# Side-chain swaps in a minibinder against phosphoglycolate phosphatase

The target was phosphoglycolate phosphatase from Bacillota.

Target sequence: MKRRISHIFWDWNGTLLDDVGAALASVNDMLAARGLSPITLEVYRRCVDTPIIRFYEQLFDLEKEDYNDLLAGYNDGYEKHLAECGLSPGALHTLQAIRETGARQIVVSSCEQTQLDKYVSLFGAAPYFDAVLGAANFYAENKTGRALSYMQTHAIDGAAVLVIGDLTGDFEMARRLGASCILISTGHHPSEVLSRCRVPLAGCFDDIERLLKENYRIAAP

Starting binder sequence: RKRKIAAMIAFFDEMAAEKKKHREERKKLAKKWSEEELKKFDEDFDQWYRDALTKFFEELAKIPD

Predicted complex (target, then binder):
Amino acid sequence: MKRRISHIFWDWNGTLLDDVGAALASVNDMLAARGLSPITLEVYRRCVDTPIIRFYEQLFDLEKEDYNDLLAGYNDGYEKHLAECGLSPGALHTLQAIRETGARQIVVSSCEQTQLDKYVSLFGAAPYFDAVLGAANFYAENKTGRALSYMQTHAIDGAAVLVIGDLTGDFEMARRLGASCILISTGHHPSEVLSRCRVPLAGCFDDIERLLKENYRIAAP
Amino acid sequence: RKRKIAAMIAFFDEMAAEKKKHREERKKLAKKWSEEELKKFDEDFDQWYRDALTKFFEELAKIPD
């Protein structure tokens, strides 16, 4: 008895967009500028599991650093390194496979709408999505509210929605939507943290496709 | 592809400089301006930045892959 899914709500950063390398490179640029040794991806993911200030406390001397300058420096480096990023391996194949079922696909992201639209187009993913839901401004906004509003406007039942993302926050969003969730461990949160959500966990996009077939009936609305 | 990457790096370096100028000016204005005045200052910069992004990506699309 497989649950019917008619809508896939995709996270962008760390899920469809393979941006973890840009995040790591930005942090390592900041460390190098201070004469400090680079960190590995494994260390990065372990640090991201903490509140954001604790991330910086682990890597920088906050008695010597202006915290807001650290945040700005990270963001600037991240944006520059993003130029070298692309879609996650297998992402286009998975998007095409889901489109062939007739199921609808939506991006829901904390990224500002203008920037999100440009990157989605740049990487050739735009044709796969009914909607691309970014933030109205460059400040943190609750993407769950935007997803709920979209669902209400289009009469989408949460029971027919599957959220796919790389953060525990994506699981929390799925719960508030009444939706199912798959998490992927190739993004920003480490698999140990994601496993606590007790939802299917993918190690790559091939795993996502397998989990979709095993757990759900993916079909048109 | 390499030309698009180089153009993106240069653009975001320029934007980082503009964002730094905005933050520095904001610190000066915060000593005298109300929260509402500062909000408008931030919103005007955000709109400028969105326009810059739009123009840049339109030009980027003209570069061969």
């Amino acid at each position: 008895m497989k649950r019917r899914i008619s809508h896939i709500f995709w996270d962008w950063n760390g899920t469809l967009l393979d941006d973890v390398g840009a995040a790591l490179a930005s942090v390592n640029d900041m460390l190098a500028a201070r004469g400090l040794s680079p960190i590995t991806l494994e260390v990065y993911r372990r640090c991201v599991d903490t509140p954001i200030i604790r991330f910086y406390e682990q890597l920088f001397d906050l008695e010597k650093e202006d915290y807001n300058d650290l945040l700005a420096g990270y963001n600037d480096g991240y944006e520059k390194h993003l130029a070298e990023c692309g879609l996650s391996p297998g992402a286009l194949h998975t998007l095409q496979a889901i489109r062939e079922t007739g199921a609808r696909q939506i991006v829901v992201s904390s990224c500002e709408q203008t920037q999100l639209d440009k990157y989605v187009s740049l990487f050739g993913a735009a044709p796969y999505f009914d909607a691309v839901l970014g933030a109205a401004n460059f400040y943190a906004e609750n993407k769950t509210g935007r997803a709920l509003s979209y669902m209400q406007t289009h009469a989408i039942d949460g029971a027919a929605v599957l959220v796919i993302g790389d953060l525990t926050g994506d699981f929390e969003m799925a719960r508030r939507l009444g939706a199912s969730c798959i998490l992927i461990s190739t993004g920003h949160h480490p698999s140990e943290v994601l496993s606590r959500c007790r939802v299917p966990l993918a190690g790559c996009f091939d795993d996502i496709e397998r989990l979709l077939k095993e757990n759900y009936r993916i079909a048109a609305p | 592809r390499k030309r698009k990457i180089a153009a993106m790096i240069a653009f975001f370096d320029e934007m980082a400089a503009e964002k730094k100028k905005h933050r520095e000016e904001r610190k000066k204005l915060a000593k005298k301006w109300s929260e509402e005045e500062l909000k408008k200052f931030d919103e005007d910069f955000d709109q400028w930045y969105r326009d810059a992004l739009t123009k840049f990506f339109e030009e980027l699309a003209k570069i061969p892959d």

All structures described here, and every gain, loss or lack of effect, were estimated by computation rather than measured.

## 1. I9R

The first step swapped Ile9, which lay in the binder's first helix and rested against the target's Lys80. The calculation favored the swap, and it entered the parent sequence. Arg9 kept the Lys80 contact and formed a salt bridge with the target's Glu84. That pairing probably outweighed the cost of placing a positive charge near the lysine.

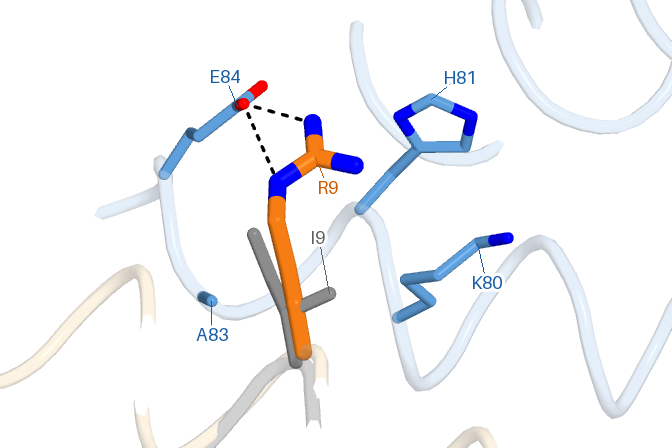
Close-up of I9R with target residues Lys80, His81, Ala83 and Glu84, showing the old side chain in gray, the new one in orange and the target's residues in blue. Dashes in these pictures mark polar contacts in a single prediction; some don't hold up in repeat predictions, and the text doesn't count them.

## 2. L60M

Leu60, in the binder's second helix, only grazed the target's Leu122. Methionine here was expected to hurt, so leucine stayed. Met60 made the same marginal contact, while the binder's Arg9 no longer had its charge close to the target's Lys80. Neither observation explains the decline.

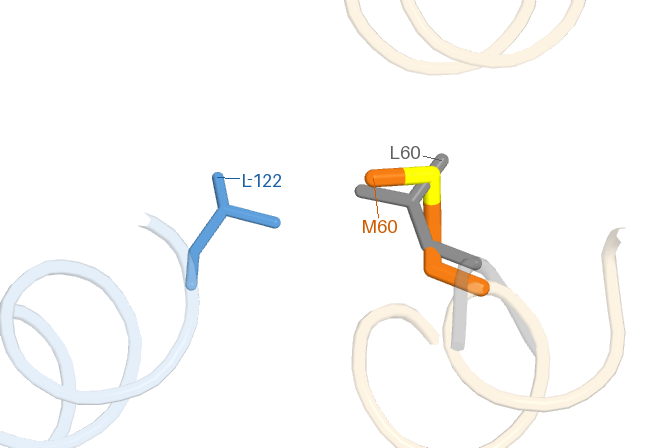
Close-up of L60M with the target's Leu122.

## 3. R50F

Arg50, in the second helix, lay against Glu112 in a target loop and the nearby helical Thr114. Its swap to phenylalanine was strongly disfavored and was dropped. The variant could not be placed reliably on the target. A rigid, uncharged ring is probably a poor substitute for a flexible, positive side chain beside a glutamate.

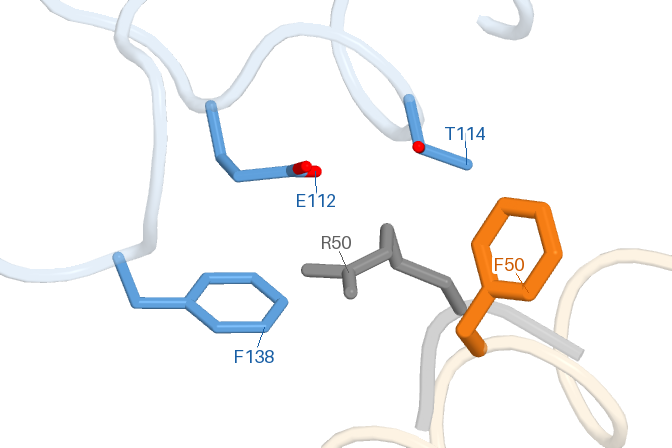
Close-up of R50F with the target's Glu112, Thr114 and Phe138.

## 4. F57D

Phe57, in the second helix, contacted Lys118, Tyr119 and Leu122 along a target helix. Aspartate was expected to hurt badly, and the parent sequence kept phenylalanine. No dependable complex emerged. A short, charged side chain presumably could not cover the nonpolar surfaces of these residues, even with a lysine available as a possible partner.

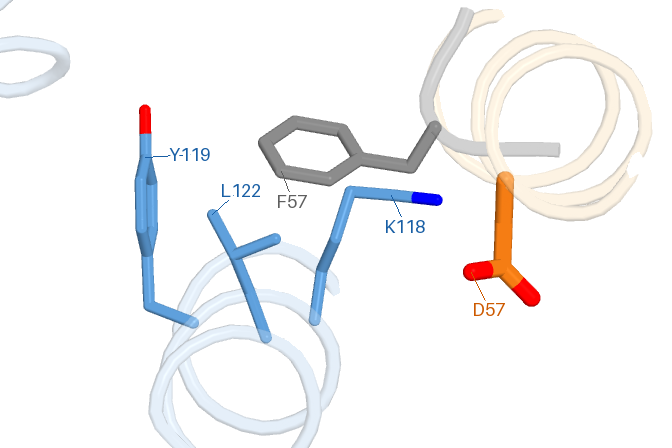
Close-up of F57D with the target's Lys118, Tyr119 and Leu122.

## 5. M8L

Met8 reached from the first helix to the target's Ala83, Tyr119 and Leu122. With leucine in its place, the calculation showed no clear preference, and methionine was retained. Leu8 touched only Ala83, and the binder's Thr54 lost contact with the target's Lys118. These losses carried little apparent cost, suggesting some latitude in the nonpolar residue at position 8.

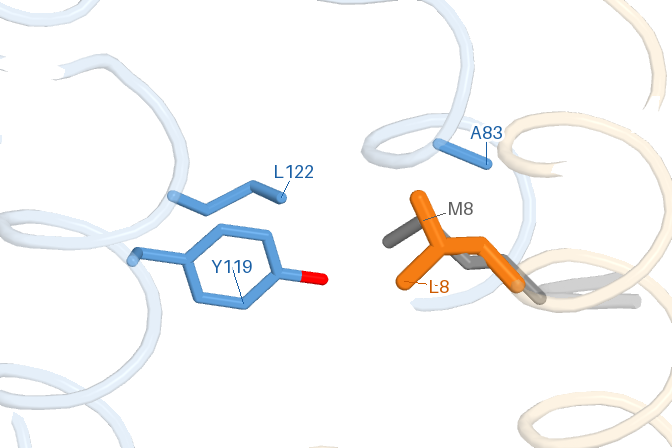
Close-up of M8L with the target's Ala83, Tyr119 and Leu122.

## 6. R50Y

This step returned to the binder's Arg50, next to the target's Glu112 and Thr114, with tyrosine. The calculation strongly disfavored it, leaving the parent sequence unchanged. As with phenylalanine, the binder's position on the target was uncertain. Adding a hydroxyl to the ring apparently did not make up for arginine's charge or flexibility.

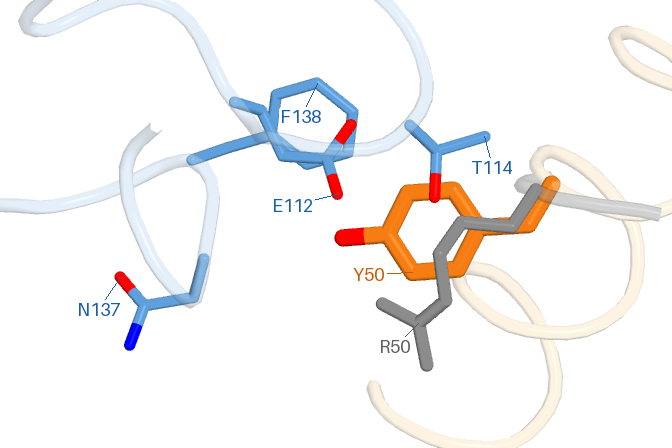
Close-up of R50Y with the target's Glu112, Thr114, Asn137 and Phe138.

## 7. Y49R

Tyr49, in the second helix, hydrogen-bonded to the target's Glu79 and leaned on Phe138 in a target loop. Swapping it for arginine was expected to help, and Y49R joined I9R in the parent sequence.

Arg49 kept the Phe138 contact but gave up the hydrogen bond, with no salt bridge replacing it. The binder's Leu53 now also reached Phe138. The gain may have come from closer packing around this ring, against which arginine's flat, charged end can sit well.

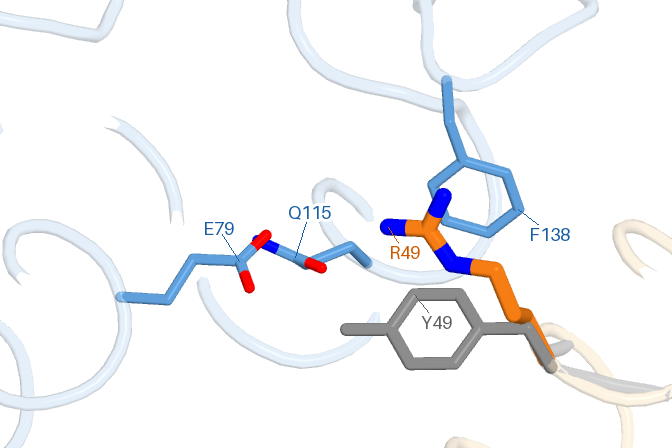
Close-up of Y49R with the target's Glu79, Gln115 and Phe138.

## 8. K19V

Lys19, in the first helix, formed salt bridges with Asp76 and Glu79 on a target helix. Valine was expected to hurt substantially and was not kept. The calculation found no trustworthy arrangement of the two proteins. Short and uncharged, valine cannot pair with these acids, which probably accounts for the loss.

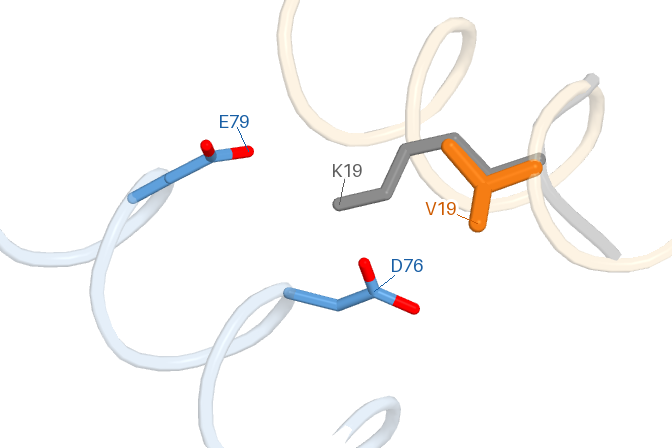
Close-up of K19V, laid onto the parent's pose, with the target's Asp76 and Glu79.

## 9. F12K

Phe12, in the first helix, rested against the target's Glu79. The swap to lysine was heavily disfavored, so phenylalanine remained. The variant had no reliable placement. Although lysine might have paired with Glu79, the result suggested that the ring's broad surface mattered more, and the target's neighboring Lys80 may also have repelled the new charge.

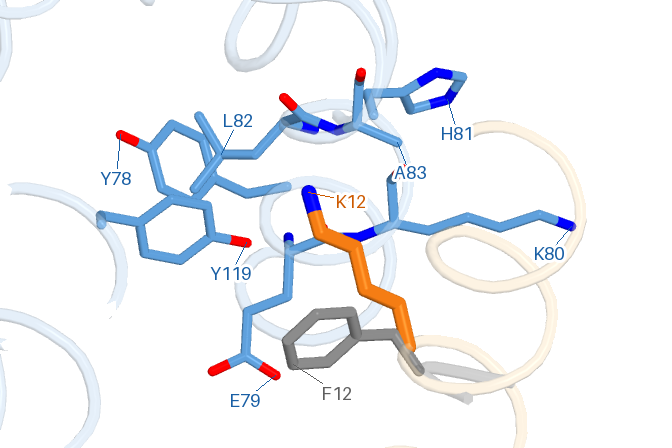
Close-up of F12K, laid onto the parent's pose, with target residues including Glu79, Lys80, Ala83 and Tyr119.

## 10. F12T

Threonine was next tried in place of the binder's Phe12, against the target's Glu79. It was expected to hurt considerably and was discarded.

Thr12 touched both Glu79 and Lys80. Elsewhere, the binder's Arg9 moved from the target's Lys80 toward Glu84, its Phe57 picked up Leu122, and its Thr54 lost Lys118. The small side chain probably left space unfilled and let the interface shift, so touching an extra residue did not mean a better fit.

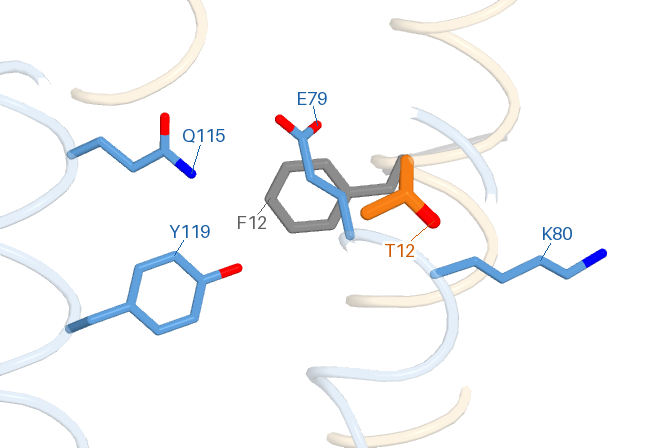
Close-up of F12T with the target's Glu79, Lys80, Gln115 and Tyr119.

## 11. F57Y

The binder's Phe57, now lying against the target's Lys118 and Tyr119, was swapped for tyrosine. The calculation disfavored this by a wide margin, and the parent sequence stood. The modelled complex was unreliable, although only a hydroxyl had been added. Together with F57D, this suggested a snug site with little tolerance for polar groups.

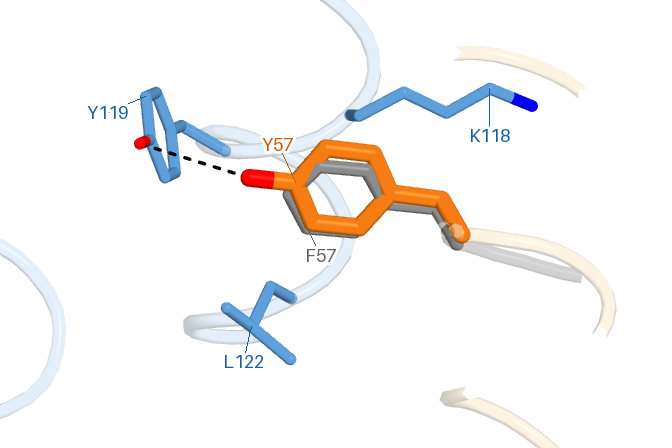
Close-up of F57Y with the target's Lys118, Tyr119 and Leu122.

## 12. R50E

This swap reversed the charge of the binder's Arg50, which now contacted the target's Glu112, Thr114 and Phe138. Glutamate was expected to hurt severely, and arginine stayed.

Glu50 lost those packing contacts and put a negative charge near Glu112. The binder's Asp46 and Leu53 both came away from Phe138, although its Leu60 gained contact with the target's Leu122. Repulsion probably loosened the hold on the loops. Like the aromatic swaps, this pointed to a need for a long, positive side chain.

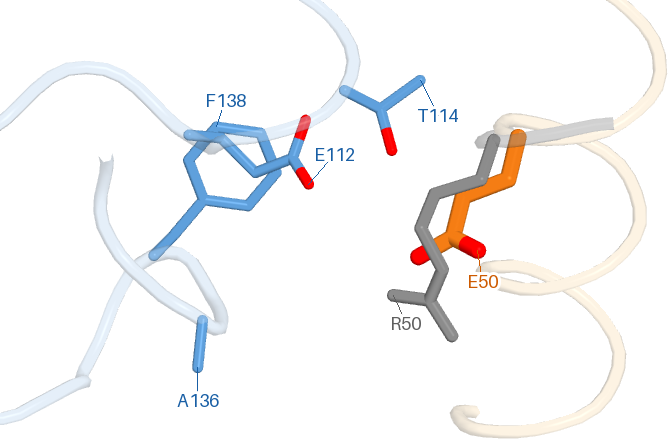
Close-up of R50E with the target's Glu112, Thr114, Ala136 and Phe138.

## 13. F12I

Isoleucine was substituted for the binder's Phe12, beside the target's Glu79. The swap was strongly disfavored and was set aside. No convincing bound arrangement was found. Since isoleucine is also hydrophobic, that property alone seemed insufficient, and the size or flatness of a ring was probably needed.

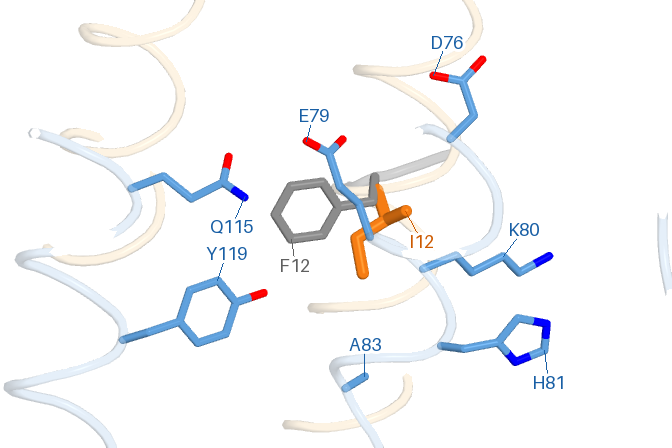
Close-up of F12I, laid onto the parent's pose, with target residues including Glu79, Lys80, Gln115 and Tyr119.

## 14. F12W

Tryptophan was then tried in place of the binder's Phe12, at the same contact with the target's Glu79. This swap was favored by the calculation and was carried forward with I9R and Y49R.

Trp12 kept Glu79, extended to Lys80, Gln115 and Tyr119, and hydrogen-bonded to Tyr119. Its larger ring system, which carries an NH group, thus linked two helical stretches of the target. A broad aromatic face filling this space would also explain why lysine, threonine and isoleucine fared poorly.

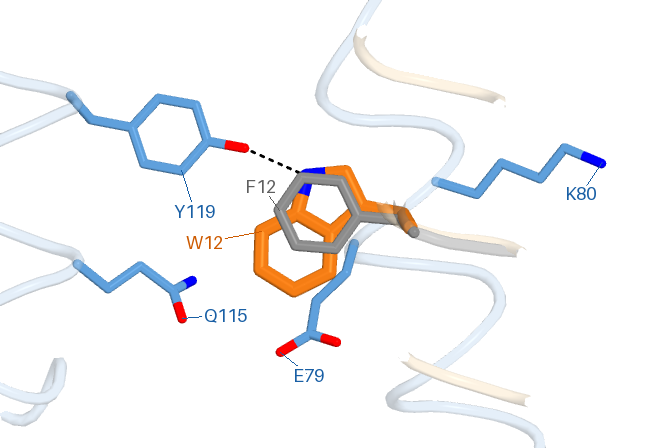
Close-up of F12W with the target's Glu79, Lys80, Gln115 and Tyr119.

## 15. K19F

The binder's Lys19, still paired with the target's Asp76 and Glu79, was swapped for phenylalanine. The change was expected to hurt greatly, and lysine was kept. The variant could not be positioned with confidence. With both a small and a large nonpolar residue disfavored here, the missing positive charge was the likeliest cause.

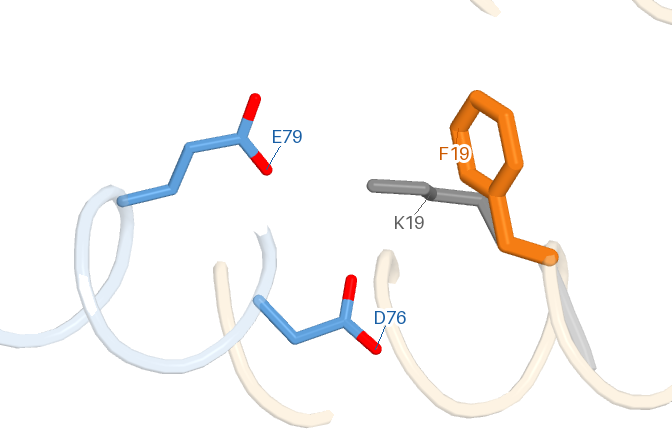
Close-up of K19F, laid onto the parent's pose, with the target's Asp76 and Glu79.

## 16. D46E

Asp46, in the second helix, touched the target's Phe138. Lengthening it to glutamate was expected to make little difference, and the parent sequence kept aspartate. Glu46 reached Asn137 and Tyr139 as well as Phe138. The wider contact with this loop brought no clear benefit, perhaps because it was loose and exposed to water.

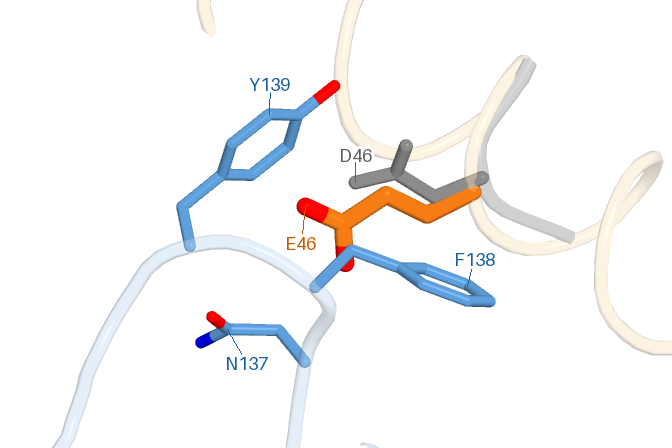
Close-up of D46E with the target's Asn137, Phe138 and Tyr139.

## Final design

The best design carried I9R/F12W/Y49R. The calculation favored it strongly over the starting binder, and its interface was predicted with confidence.

Final binder sequence: RKRKIAAMRAFWDEMAAEKKKHREERKKLAKKWSEEELKKFDEDFDQWRRDALTKFFEELAKIPD

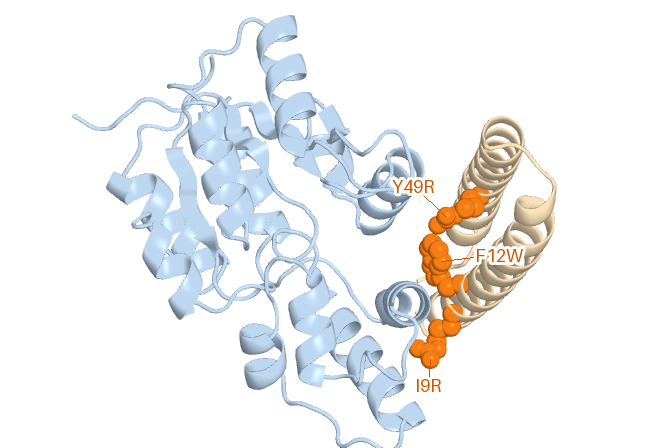
The whole final complex, with the target in pale blue, the binder in pale orange and the side chains that differ from the start as orange spheres.

## What the predictions favor against this target

On the binder's first helix, the predictions favored positive side chains facing the target's acids: lysine at 19 for Asp76 and Glu79, and arginine at 9 for Glu84. Between them, position 12 called for a large aromatic residue, preferably tryptophan, which reached across to the target's Gln115 and Tyr119. The binder's Asp13 also paired with the target's Lys80, but its importance was not tested.

On the second helix, they favored arginine at 50 beside the target's Glu112 and Thr114, arginine over tyrosine at 49 against Phe138, and phenylalanine at 57 against Lys118 and Tyr119. Leucine was preferred to methionine at 60, whereas conservative swaps at 8 and 46 were tolerated.

The predictions argued most strongly against nonpolar residues at binder position 19, smaller nonaromatic residues at 12, aromatic or acidic residues at 50, and polar groups at 57. Additional contacts alone did not ensure a gain in predicted binding, which appeared to depend on matching charge and shape at each site.